# Antibody Fv mutations against mannose-6-phosphate isomerase type II C-terminal domain-containing protein

The target was an archaeal mannose-6-phosphate isomerase type II C-terminal domain-containing protein.

Target sequence: MSENIHKIWGERRRILLNDKVEIDLLYLKKNCFCSTHTHKFKENKFIVILGKIIIDTEFDSIMLTKNNSWIVSPPLKHRFYAIEDSVMIECASVRKGNIDENDICREKQGGRMIKGKEYTLEQLREKGMLGL

Starting Fv, numbered sequentially along each chain: VH: DVQLQESGPSLVKPSQTLSLTCSVTGDSVDKNGFSWIRKFPGNRLEYMGYVNKYGVANYNPSLKSRISITRDTSKNQYYLDLNSVTTEDTATYYCANSDGEYWGQGTLVTVSA VL: DIVLTQSPATLSVTPGNSVSLSCRASQSVGIALHWYQQKSHESPRLLIKAASKRESGIPSRFSGSGSGTDFTLSINSVETEDFGMYFCQQETYDYTTFGGGTKLEIK

Structure prediction before any mutation:
Amino acid sequence: MSENIHKIWGERRRILLNDKVEIDLLYLKKNCFCSTHTHKFKENKFIVILGKIIIDTEFDSIMLTKNNSWIVSPPLKHRFYAIEDSVMIECASVRKGNIDENDICREKQGGRMIKGKEYTLEQLREKGMLGL
Amino acid sequence: DVQLQESGPSLVKPSQTLSLTCSVTGDSVDKNGFSWIRKFPGNRLEYMGYVNKYGVANYNPSLKSRISITRDTSKNQYYLDLNSVTTEDTATYYCANSDGEYWGQGTLVTVSA
Amino acid sequence: DIVLTQSPATLSVTPGNSVSLSCRASQSVGIALHWYQQKSHESPRLLIKAASKRESGIPSRFSGSGSGTDFTLSINSVETEDFGMYFCQQETYDYTTFGGGTKLEIK
Repeated sequence: MSENIHKIWGERRRILLNDKVEIDLLYLKKNCFCSTHTHKFKENKFIVILGKIIIDTEFDSIMLTKNNSWIVSPPLKHRFYAIEDSVMIECASVRKGNIDENDICREKQGGRMIKGKEYTLEQLREKGMLGL
Repeated sequence: DVQLQESGPSLVKPSQTLSLTCSVTGDSVDKNGFSWIRKFPGNRLEYMGYVNKYGVANYNPSLKSRISITRDTSKNQYYLDLNSVTTEDTATYYCANSDGEYWGQGTLVTVSA
Repeated sequence: DIVLTQSPATLSVTPGNSVSLSCRASQSVGIALHWYQQKSHESPRLLIKAASKRESGIPSRFSGSGSGTDFTLSINSVETEDFGMYFCQQETYDYTTFGGGTKLEIK
């Protein structure tokens, strides 16, 4: 079972995957954010272990600190943004069918916030800032 | 068009807190990031910090122990508080948007007994 | 702790001549390097973004080049309105820094 996946915002480590549940441990870098995305079937619960996270949805921005959790139900568009280096658990489940790792539709790339301005992965690459 | 305007005292005594306001029009402090920069006598610029669209601030490490940048979204303003000032904090203070395209006209703050 | 070193500190030039201003970073900043002009009694004015991209309304006599650690602002055929201070600024991660500046003055 894999596996560590490196992202612009940090690292995702798979803890559990079966037909109904996907559990991942997320290591998030300060000022980084994931893609804005939605799921057709997965419902996600985010549980903060360490640090401080904002969950942006279409309607609201929700701040989570240690031991806080929040549920995002499909098809609500959302992303997470790390105010500081953070660790959280993402628990995904489905009521019908099976967990599908391809159950994700991305609208905008993830990236970093620099001086209060958001830069996508592509913008950071264009500016030679990915390794920084 | 975006306009930024600094306001606050022009004279502050040593050991006190310097407090400045930046009023923003044509843009929103809850949608974009905004910064404080200062220019010392002798023409040296120093980036002091910013506040982002979530109200989260980040500071120049050399100032981190005594600087605070906050905002009030209902007034569309953001603020600088600099604690325990000395004469070395005498400077012209500017507010600016994060892109550096729009700057206030600057306000001279003198720290003197 | 990225230090930007600008040279020369002062540059005297006769209008009509061309000049180059140097900015050197203590470590790579990619192309996240910007140039500002500041004339007496004015706020800084952004000239060049991302090492080489001239801002709207900036005359074509201004150009920027470089990447990594070595950057240059060039002014072809300096005009009297160009005299003043020039600053480079790097933009990485959590905070930014400015160079010490170059004063461009009439010879």

All structures and changes in binding were computed, and none was checked by experiment.

## CDR-H2, CDR-H3 and the light chain loops

The first mutant was heavy Y54L + light E91D. Heavy Y54 lay against target I54, D56, Y81 and M113 and hydrogen-bonded to D56 and R79. Light E91 touched target I114 and K115 and hydrogen-bonded to Y119. Predicted binding was far weaker, and the complex could not be modelled reliably. Leucine lacks the hydroxyl and aspartate has less reach, so either mutation may have broken polar contacts.

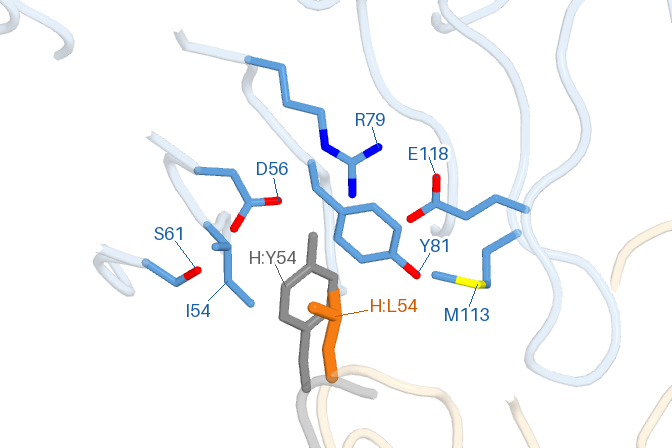
Heavy Y54L, with the old side chain gray, the new one orange, and target residues including D56, R79 and Y81 blue. Throughout, dashed lines are the polar contacts of just the one model drawn; only those that persist from model to model count as bonds in the text.

Heavy K53Y + light Y93F changed a lysine that paired with target E118 near the like-charged R79, and a tyrosine that contacted target R112 and L132 and hydrogen-bonded to the L132 backbone. The pair came out far behind in the prediction. With no dependable structure, the loss of the salt bridge and hydroxyl was only a possible cause.

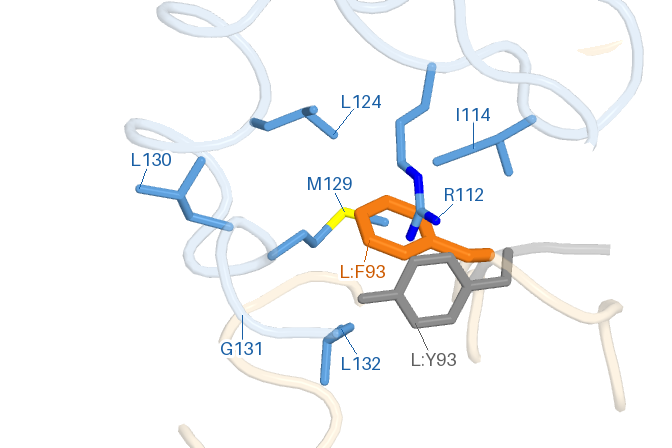
Light Y93F beside target R112, I114 and L132.

In heavy S98T + light S28N, the heavy serine had rested on target K115 and hydrogen-bonded to its backbone, while the light serine only grazed target L132. Computed binding fell sharply, leaving the Fv's placement uncertain. Threonine's extra methyl may have crowded target K115, but the mutations were not separated.

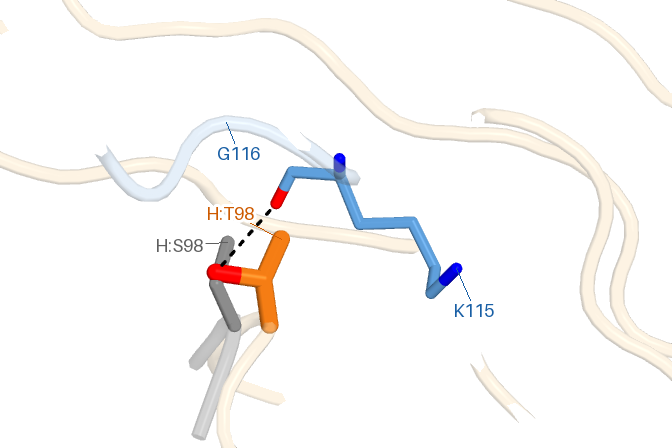
Heavy S98T next to target K115 and G116.

Light Y93F was then made alone, removing the hydroxyl that bonded to the target L132 backbone. Predicted binding was weaker. The ring still met target R112 and L132, apparently gaining nothing to offset the lost bond. This milder drop suggested that heavy K53Y had added to the earlier loss.

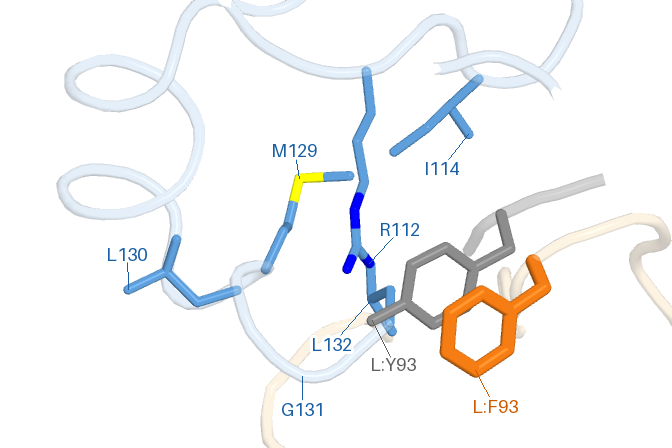
Light Y93F with target R112, M129 and L132.

Light I31L + light Y93F combined that ring change with mutation of an isoleucine that leaned on target K127 and shared a backbone hydrogen bond with it. This mutant came out ahead in the prediction and replaced the starting Fv as the parent. Light L31 touched target K127 without that bond, while light F93 reached target I114 and M129 as well as R112 and L132. Since Y93F alone had fallen behind, the leucine may have helped the ring settle into this largely hydrophobic patch.

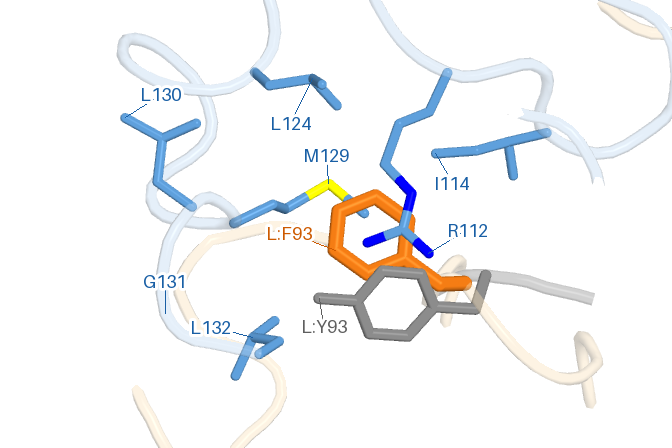
Light Y93F among target R112, I114, M129 and L132.

Heavy D99W + light F93L replaced that ring and an aspartate salt-bridged to target K117. Computed binding went down. Heavy W99 lay against target K117 and Y119, and light L93 kept only target R112 and L132. Target K117 gained a salt bridge to light E91 and contact with heavy S98, and was no longer near light K49. These gains seemingly could not repay the loss of the original charge pair and aromatic packing.

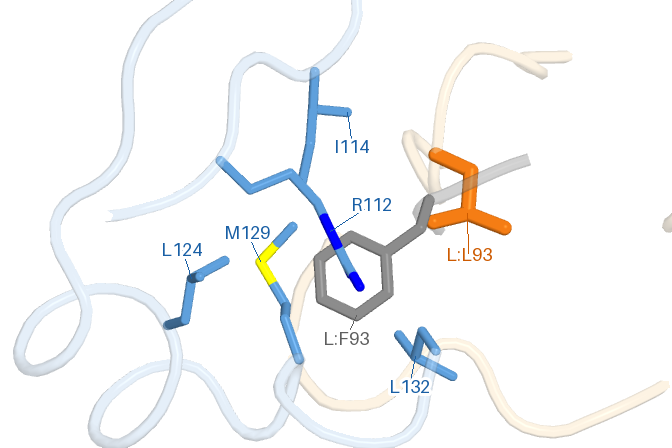
Light F93L near target R112, I114 and M129.

## The heavy chain loops and CDR-L3

Heavy G33E put a charged side chain where glycine had just brushed target G116. Predicted binding was much weaker, and no trustworthy arrangement emerged. There was probably too little room for glutamate so near the target backbone.

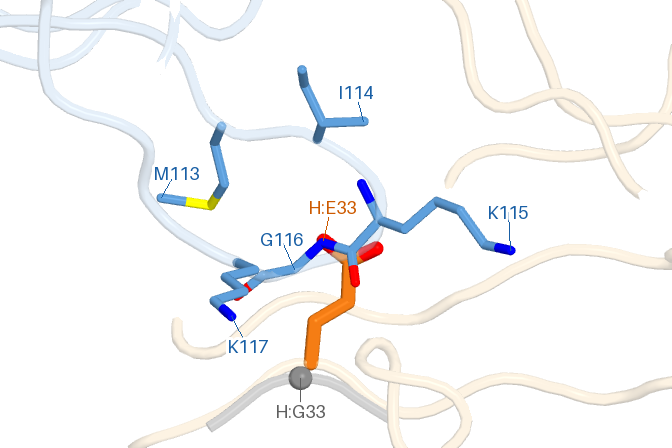
Heavy G33E facing target K115, G116 and K117.

Heavy N58L + light F93I altered an asparagine in marginal contact with target K30 and N31, and the ring lying on target R112, I114, M129 and L132. The prediction put this mutant far behind the parent. Heavy L58 scarcely reached target K30, and light I93 retained only target R112. Lost hydrophobic packing was a likely cause, although leucine in polar surroundings may also have contributed.

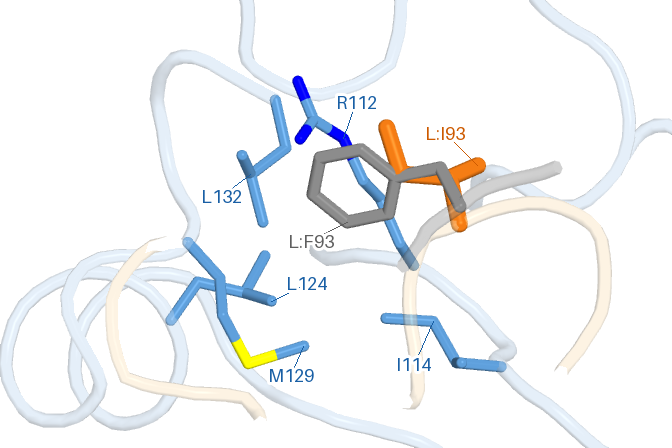
Light F93I with target R112, I114, M129 and L132.

Next came heavy Y54L + light T92K. The tyrosine contacted target I54, D56, S61, Y81 and M113, with hydrogen bonds to D56 and R79, and the threonine skimmed target I114 and L132. Computed binding dropped steeply, with no reliable model of the complex. Both mutants containing Y54L had now fared alike, which pointed to the tyrosine's importance without isolating it.

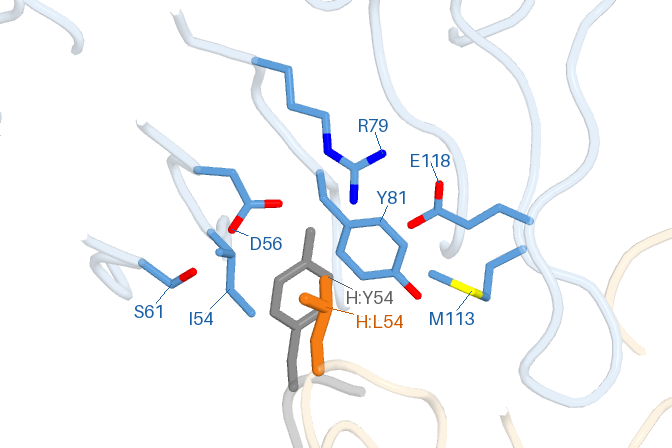
Heavy Y54L amid target I54, D56, R79, Y81 and M113.

Heavy N58D exchanged the amide at the fringe of target K30 and N31 for a carboxylate. Predicted binding was stronger, and the mutation joined the parent. Heavy D58 formed a salt bridge with target K30, so added charge at nearly constant size probably turned a glancing contact into a useful one.

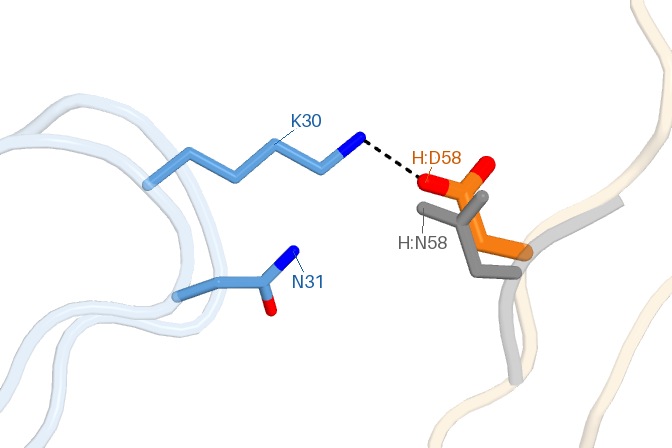
Heavy N58D beside target K30 and N31.

Heavy D99R + light T92D reversed the charge paired with target K117 and made an acid of a threonine that now rested on target L132. The mutant came out well behind in the prediction, a large loss with no credible bound structure. Repulsion between arginine and target K117 was plausible, as was a penalty for putting aspartate against a leucine.

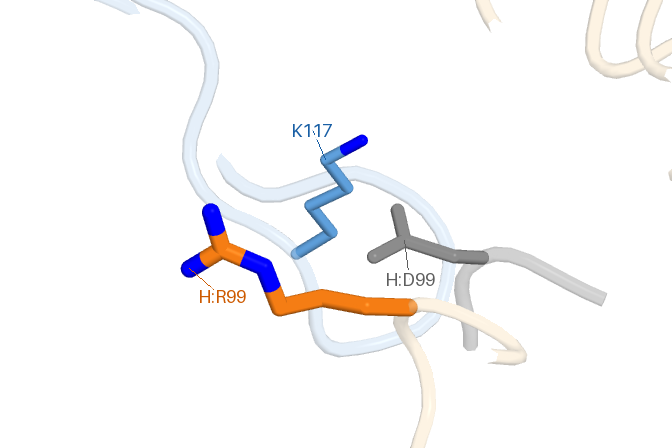
Heavy D99R opposite target K117.

## CDR-L1 and CDR-H1

Light G30A added a methyl to a glycine that lightly touched target K127, G128 and L132. Computed binding was essentially unchanged, and the parent was kept. The alanine met target G128, and light E91 gained a salt bridge to target K127, but neither contact brought a clear benefit.

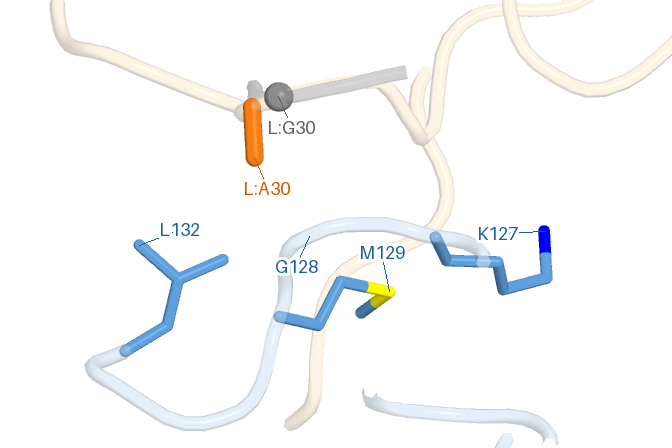
Light G30A near target K127, G128 and L132.

Light A32G removed a methyl that sat against target M129. It came out level in the prediction and was not carried forward. The glycine had no persistent target contact, suggesting that this small patch of packing contributed little.

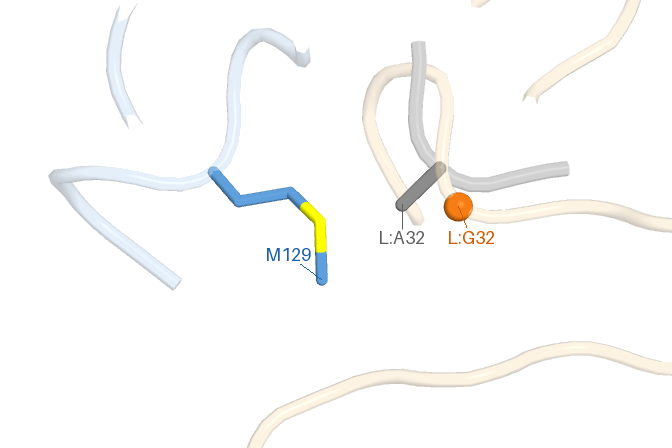
Light A32G next to target M129.

Heavy G33A + light G30A changed two glycines. In this parent, the heavy one shared a backbone hydrogen bond with target G116, while the light one grazed target K127, G128 and L132. Computed binding went up, and both mutations were kept. Heavy A33 packed against target G116 in place of the bond, and light A30 met target G128. Heavy S98 gained contact with target K117, while heavy N52 lost target M113. Because G30A alone had been neutral, the gain probably came from G33A or the combination. A methyl apparently fitted where glutamate had not.

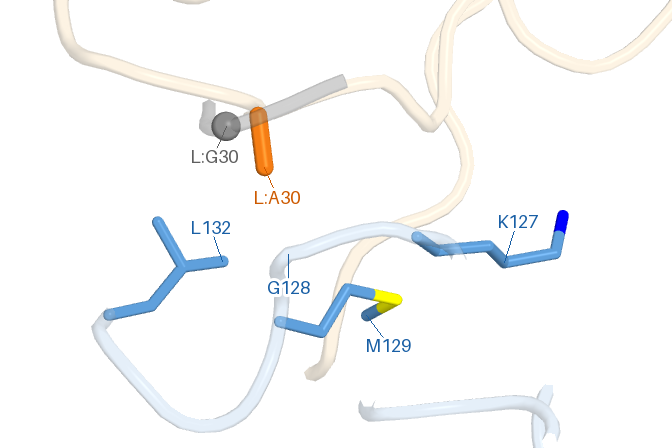
Light G30A alongside target K127, G128 and M129.

## CDR-L3 with CDR-H1 and CDR-H2

Heavy K31T + light T96V replaced a lysine with no lasting target contact and a threonine lying against target K115. Predicted binding stayed about the same, so the parent stood. Heavy T31 also made no steady contact, and light V96 still met target K115. Valine resembles threonine in shape, so the hydroxyl seemed dispensable.

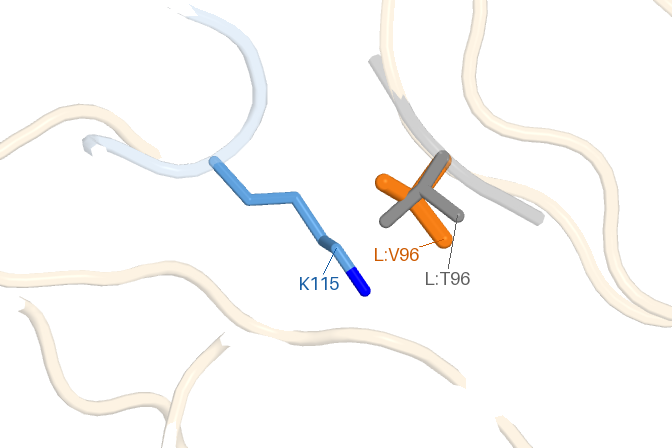
Light T96V beside target K115.

Heavy D58W + light T96F put aromatic rings in place of the aspartate paired with target K30 and the threonine touching target K115. Predicted binding was far weaker. Heavy W58 found no stable partner, although light F96 still touched target K115. Heavy N52 lost its hydrogen bond to target Y81, heavy S98 its contact with target K117, and light A30 its contact with target G128. Besides removing a salt bridge, the bulky residues may have shifted the Fv.

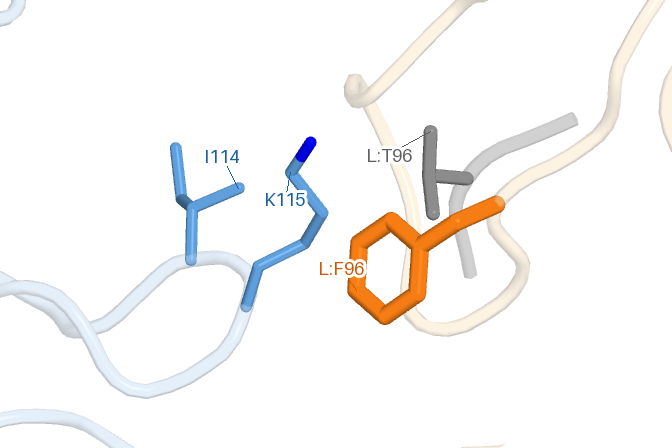
Light T96F with target I114 and K115.

## The whole interface

The best design was heavy G33A + heavy N58D + light G30A + light I31L + light Y93F. It came out far ahead of the starting Fv in the prediction, with a confidently modelled interface.

Final sequence: VH: DVQLQESGPSLVKPSQTLSLTCSVTGDSVDKNAFSWIRKFPGNRLEYMGYVNKYGVADYNPSLKSRISITRDTSKNQYYLDLNSVTTEDTATYYCANSDGEYWGQGTLVTVSA VL: DIVLTQSPATLSVTPGNSVSLSCRASQSVALALHWYQQKSHESPRLLIKAASKRESGIPSRFSGSGSGTDFTLSINSVETEDFGMYFCQQETFDYTTFGGGTKLEIK

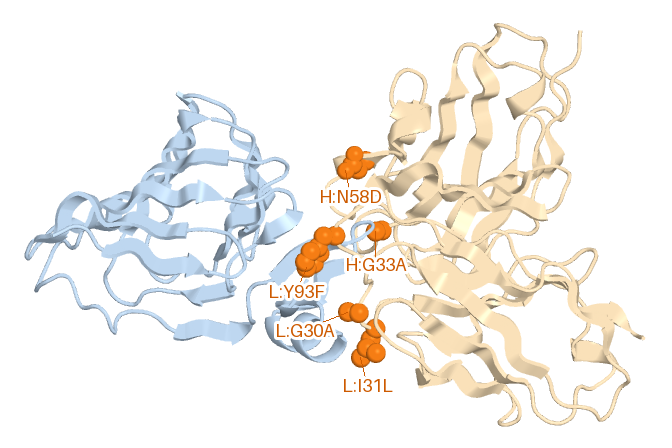
The final complex, with the target pale blue, the binder pale orange, and side chains that differ from the start as orange spheres.

The predictions favored a close fit around target K115 and G116, supplied by heavy A33, Y47, Y50 and S98 and light E91 and T96. Compact residues suited this region: alanine at heavy 33, and threonine or valine at light 96. They also favored complementary charges, with heavy D58, D99 and K53 facing target K30, K117 and E118, respectively.

Aromatic rings appeared to anchor the flanks. Heavy Y54 combined packing with hydrogen bonds to target D56 and R79. Light F93 covered target R112, I114, L124 and M129, but was favored over tyrosine only when accompanied by light I31L.

The predictions disfavored glutamate at heavy 33. On the less certain evidence of paired mutations, they also argued against aliphatic replacements for those rings, removing the salt bridges, shortening light E91, and adding bulk at heavy 58, heavy 98 or light 96.